Scientist: The target is a bacterial transcriptional repressor: MVKPDPRVILKEHNIPITIQRVKILEYLIRTNEHPTADQIYSEISDEAILSFATIYNTLHLFTKAGIVNELHIDKDKTHYDIVRKPHDHFLCRECQKIYDIYDLPIQPLTNDTIDGHSIERVHIYLYGICRECLKKNKK

The starting design is an 82-residue minibinder: MSDDDDLFNENRIIVLEATIVYKGQKLGDGREHKIRMTIKRKQFWKLAREVVKEARKSDFSLVIARGYLNDDESMALEVTAS

Where do they meet?

Colleague: The binder's fourth strand pairs, backbone to backbone, with the target strand running from S118 to Y127. The binder's second helix rests on the target's hydrophobic I106, L109, I124 and L126, while its third strand reaches target H72 and K75. All structures and effects on binding here are computed predictions, not measurements.

Scientist: Call the best design so far the incumbent, and base each mutant on it. How does S to L at position 58 stack up against the start?

Colleague: Far behind it in predicted binding. Binder S58 sits in a loop, just grazing target H117, and with leucine no reliable bound arrangement emerges. The loop may lack room for a bulky hydrophobic group, but that faint contact doesn't explain the loss.

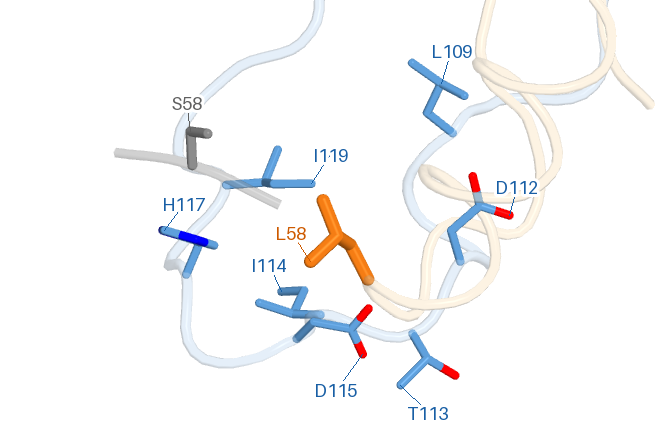
S to L at position 58, overlaid on the starting pose near target I114, D115 and H117, with the old side chain gray, the new one orange and target residues blue. In every panel, a dashed line is a polar contact in that particular model; the discussion ignores those that don't recur across predictions.

Scientist: Is S to L at position 74 likely to hurt the interaction?

Colleague: No, it should help, and this mutant becomes the incumbent. Either residue pairs the fourth strand's backbone with target Y127. Elsewhere, binder I64 gains packing against target Y125, while binder A76 leaves target Y127. Leucine may help indirectly, by settling the strand.

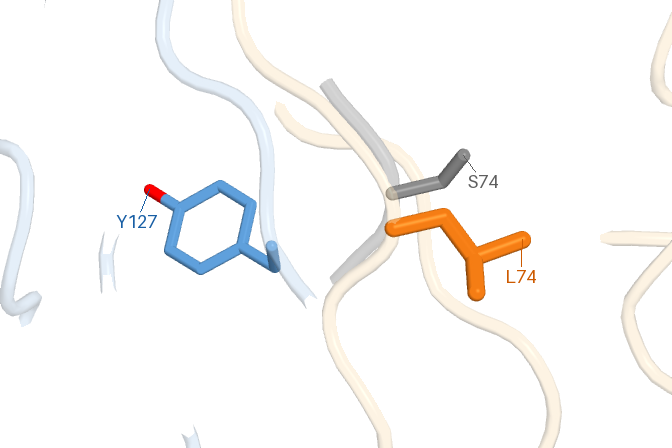
S to L at position 74, beside target Y127.

Scientist: Does A to G at position 76 impair binding?

Colleague: Yes, severely, in the prediction. Glycine keeps the fourth strand's backbone hydrogen bond to target Y125 but has no methyl group to lay against the ring, and binder I64 loses that tyrosine too. Lost packing and a more flexible strand are plausible causes.

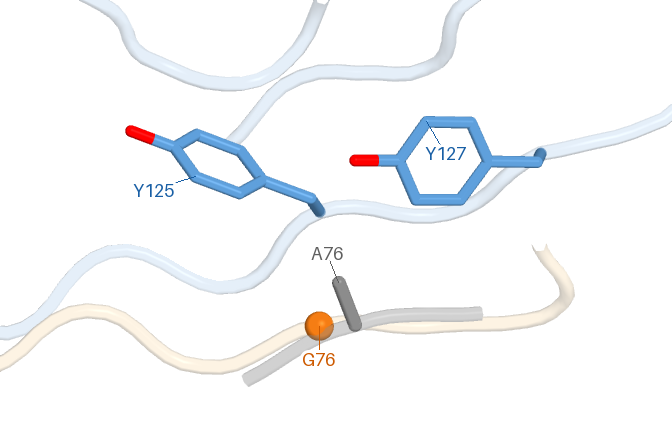
A to G at position 76, beside target Y125 and Y127.

Scientist: Give me a call on S to A at position 82: keep, cut, or indifferent?

Colleague: Cut; predicted binding worsens. In the incumbent, this last binder residue makes a backbone hydrogen bond with target I119. Alanine only brushes target S118 and E120, so a polar side chain may help hold the strand's end in place.

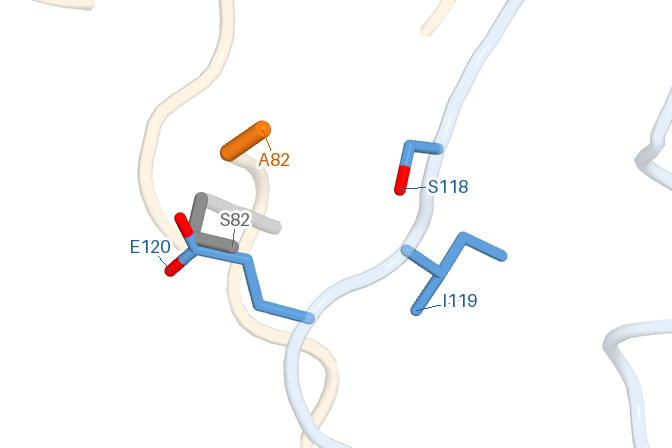
S to A at position 82, near target S118, I119 and E120.

Scientist: How does A to I at position 81 compare with the incumbent?

Colleague: Roughly level in modelled binding, so alanine stays. Both residues merely skim the target around E120, and the extra bulk finds little to grip. Binder V79 loses its packing on target V122 at no evident cost.

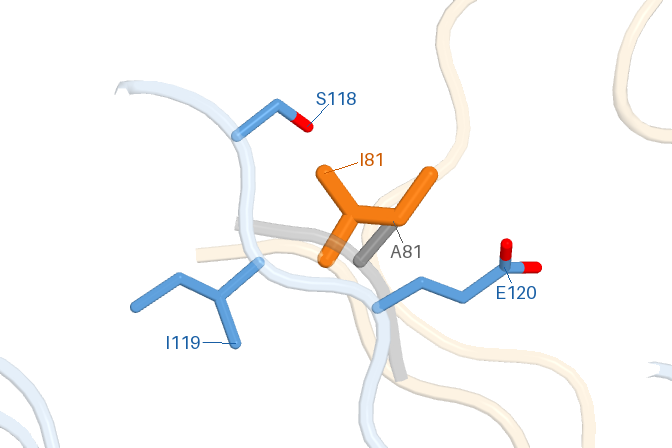
A to I at position 81, near target S118, I119 and E120.

Scientist: Would A to L at position 76 hurt the interaction?

Colleague: Yes, it is predicted to hurt badly. Alanine fits against target Y125, whereas the leucine mutant cannot be placed on the target with confidence. A branched side chain may crowd this spot, though there are no dependable contacts to confirm it.

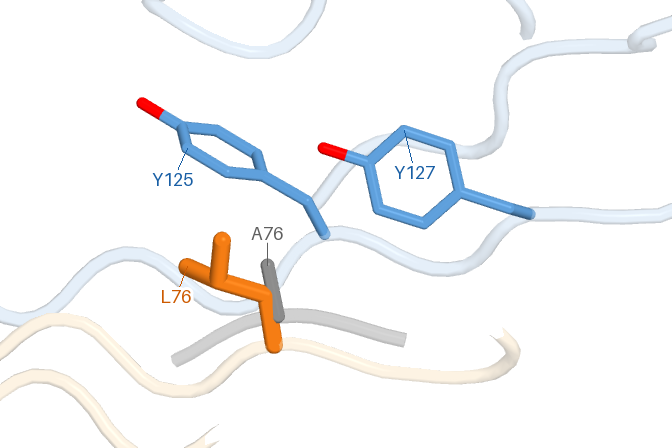
A to L at position 76, with target Y125 and Y127.

Scientist: Does R to A at position 56 impair binding?

Colleague: No, it improves predicted binding and is carried forward. This second-helix position gives up a salt bridge to target E120, but alanine nestles against target I114 and its backbone hydrogen-bonds to H117. Binder S58 and F60 also engage that histidine, and binder W45 reaches target P108. A short side chain seems to let the helix and following loop settle closer, outweighing some losses along the strands.

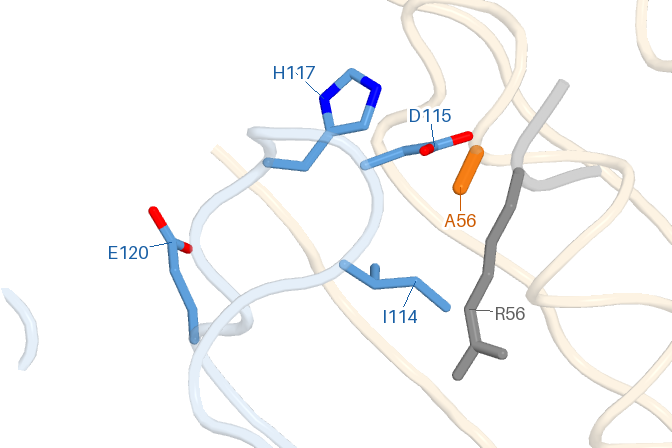
R to A at position 56, near target I114, H117 and E120.

Scientist: Keep, cut, or indifferent on S to N at position 82?

Colleague: Indifferent; computed binding is flat, and serine stays. In this incumbent, serine pairs its backbone with target S118 and leans on E120. Asparagine, also polar, does both, and its extra hydrogen bond to E120 brings no clear benefit.

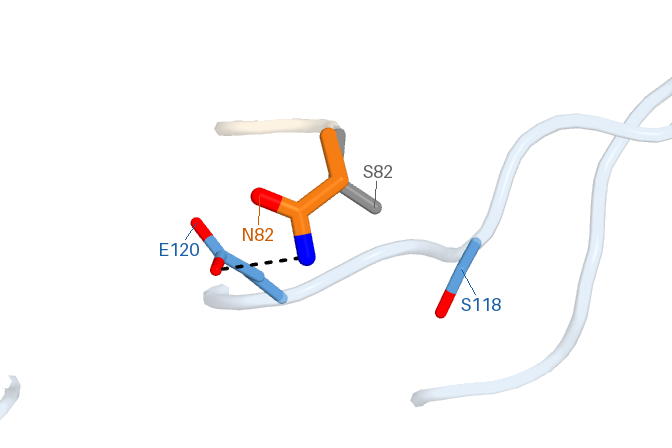
S to N at position 82, beside target S118 and E120.

Scientist: Where does W to I at position 45 stand against the incumbent?

Colleague: Far behind, by prediction. From the second helix, tryptophan spans target I106, P108, I124 and L126. Isoleucine reaches only the first two. Being hydrophobic is apparently not enough without the breadth to cover this patch.

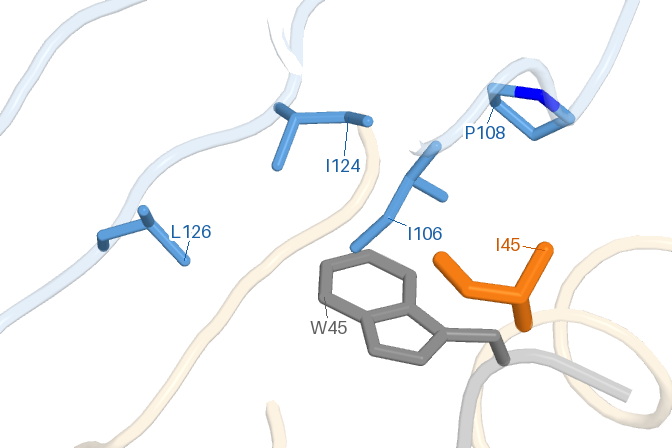
W to I at position 45, among target I106, P108, I124 and L126.

Scientist: Are A to S at position 76 and S to N at position 82 together likely to hurt?

Colleague: Yes, expected binding drops sharply. Serine still contacts target Y125, and asparagine keeps the bond to target S118 but not the packing on E120. Binder L27, I64 and R66 all lose contacts with target H72. Since the asparagine alone is neutral, suspicion falls on serine 76, whose hydroxyl may suit this aromatic surface poorly.

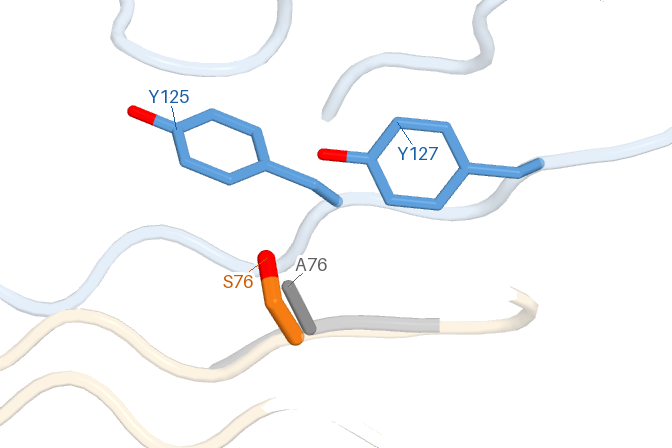
A to S at position 76, beside target Y125 and Y127.

Scientist: Does A to M at position 56, with F to Y at position 60, impair binding?

Colleague: Yes, modelled binding is impaired. Methionine lies against target H117 and I119 instead of I114, while the loop's ring at 60 leaves H117 and hardly meets I119. Binder S58 and S82 lose backbone hydrogen bonds as well. Added bulk may displace this corner, but neither edit can be blamed alone.

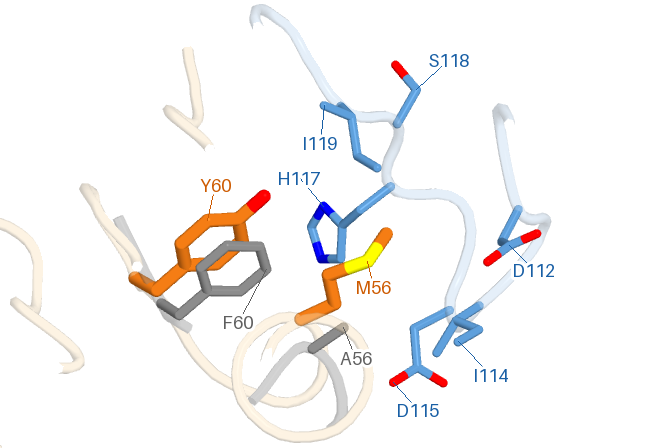
A to M at position 56 and F to Y at position 60, near target I114, H117 and I119.

Scientist: What's your call on R to T at position 49 plus E to P at position 73?

Colleague: Keep; predicted binding improves, making this the incumbent. On the second helix, threonine trades arginine's packing on target L109 for a hydrogen bond to the backbone of target P108. Early in the fourth strand, proline preserves the contacts with target R93 and Y127 and adds packing against R93, perhaps stiffening the backbone too. Binder I64 regains target Y125, though binder R66 loses its bond to target Y127. The credit belongs to the pair.

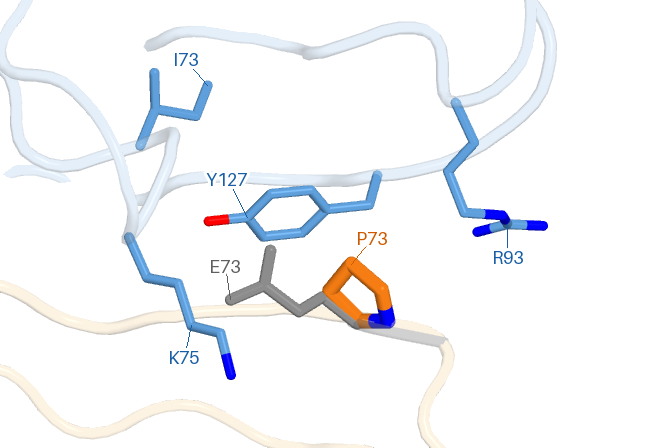
E to P at position 73, near target R93 and Y127.

Scientist: How does I to L at position 64 stack up?

Colleague: About level in the prediction, so isoleucine remains. From the third strand it touches target H72 and Y125, and leucine retains only Y125. Either hydrophobic shape appears adequate.

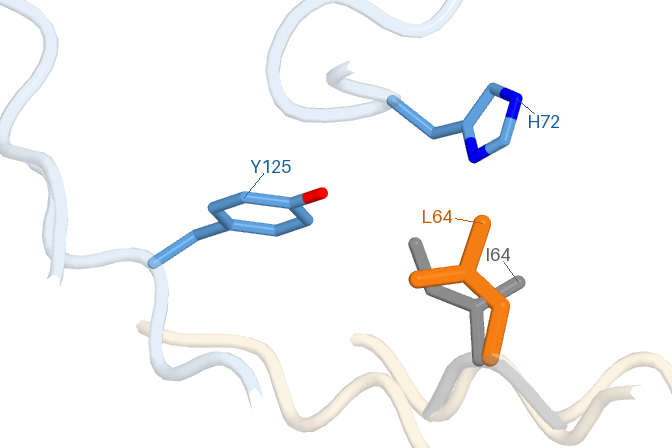
I to L at position 64, beside target H72 and Y125.

Scientist: Is D to E at position 72 likely to hurt?

Colleague: No, the modelled interaction stays about the same, and the edit isn't adopted. Both acids sit in the fourth strand at the fringe of target R93. Binder P73 stops packing on that arginine, suggesting that this contact matters little by itself.

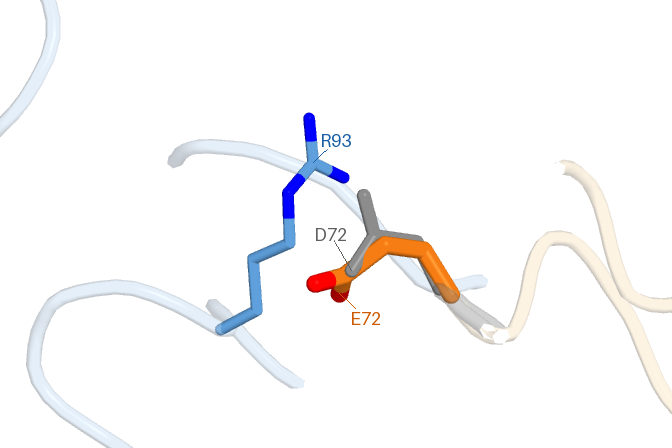
D to E at position 72, near target R93.

Scientist: Does D to A at position 72 impair binding?

Colleague: No; predicted binding is left intact, and the incumbent stands. Alanine also scarcely reaches target R93, while binder R66 recovers its bond to target Y127. The negative charge looks dispensable.

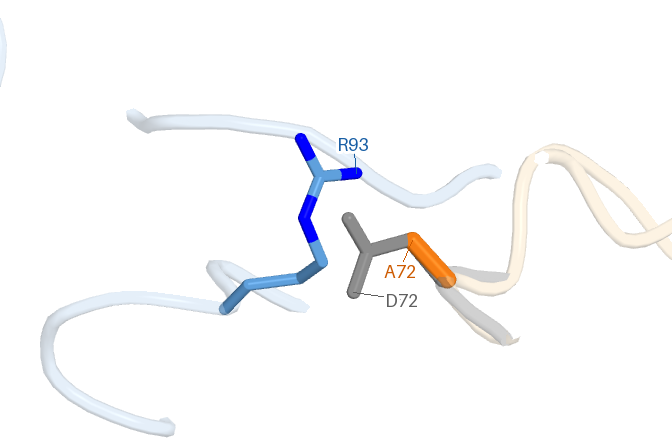
D to A at position 72, near target R93.

Scientist: Keep, cut, or indifferent on A to M at position 76?

Colleague: Cut; computed binding worsens. Methionine holds on to target Y125 and reaches H72, but binder I64 loses Y125, and binder R66 loses target H72 and K75. The flexible chain seems to fit only at its neighbours' expense.

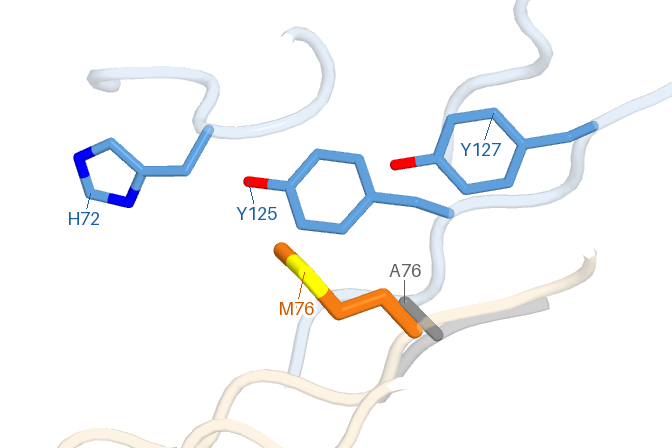
A to M at position 76, among target H72, Y125 and Y127.

Scientist: How does T to Y at position 49 fare against the incumbent?

Colleague: Behind it in expected binding. Tyrosine rests on target L109, as arginine does, and forfeits the hydrogen bond to target P108. Binder A56, I64 and T80 each lose a contact too, so the large ring may shift how the binder sits.

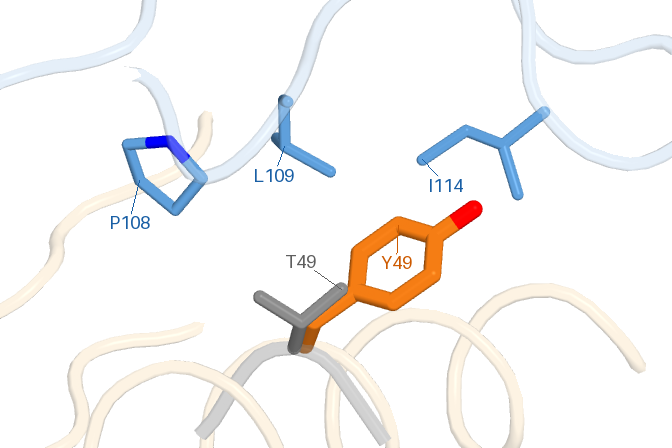
T to Y at position 49, near target P108, L109 and I114.

Scientist: Would A to Q at position 56 hurt the interaction?

Colleague: Yes, it is predicted to. Glutamine hydrogen-bonds to the backbone of target T113 and leans on H117, but gives up I114, and binder S58 and F60 lose their hold on the histidine. As with arginine, a long side chain may keep the loop away.

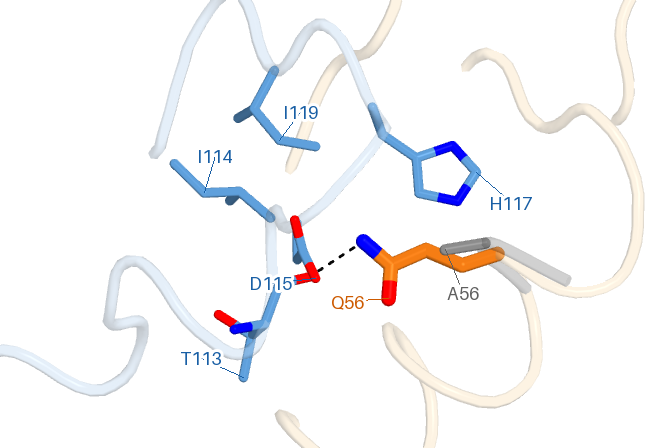
A to Q at position 56, near target T113, I114 and H117.

Scientist: Which design comes out best overall?

Colleague: The one carrying S to L at position 74, R to A at position 56, R to T at position 49 and E to P at position 73. Its predicted binding is far better than the start's, with a confidently modelled interface. Its sequence is: MSDDDDLFNENRIIVLEATIVYKGQKLGDGREHKIRMTIKRKQFWKLATEVVKEAAKSDFSLVIARGYLNDDPLMALEVTAS

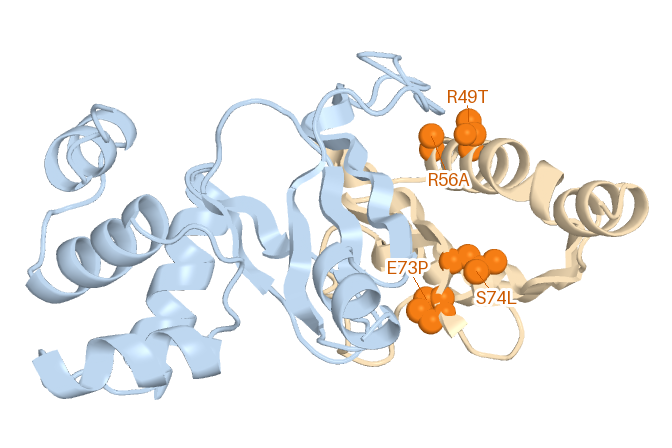
The whole final complex, with the target pale blue, the binder pale orange and side chains that differ from the start as orange spheres.

Scientist: So what does this target want from a binder?

Colleague: The predictions favor a strand paired along target S118 to Y127, with leucine at binder position 74, a polar serine or asparagine at 82 and, above all, alanine at 76 against target Y125. On the helix, they favor tryptophan at 45 to cover the hydrophobic patch, and alanine at 56, which appears to let binder S58 and F60 meet target H117. Threonine at 49 and proline at 73 are favored as a pair. Binder positions 64, 72 and 81 tolerate the alternatives tried.

They argue against shrinking or enlarging residue 76, and probably against making it polar. They also disfavor a smaller side chain at 45, leucine at 58, tyrosine at 49 and long side chains at 56, even ones that offer a salt bridge or hydrogen bond.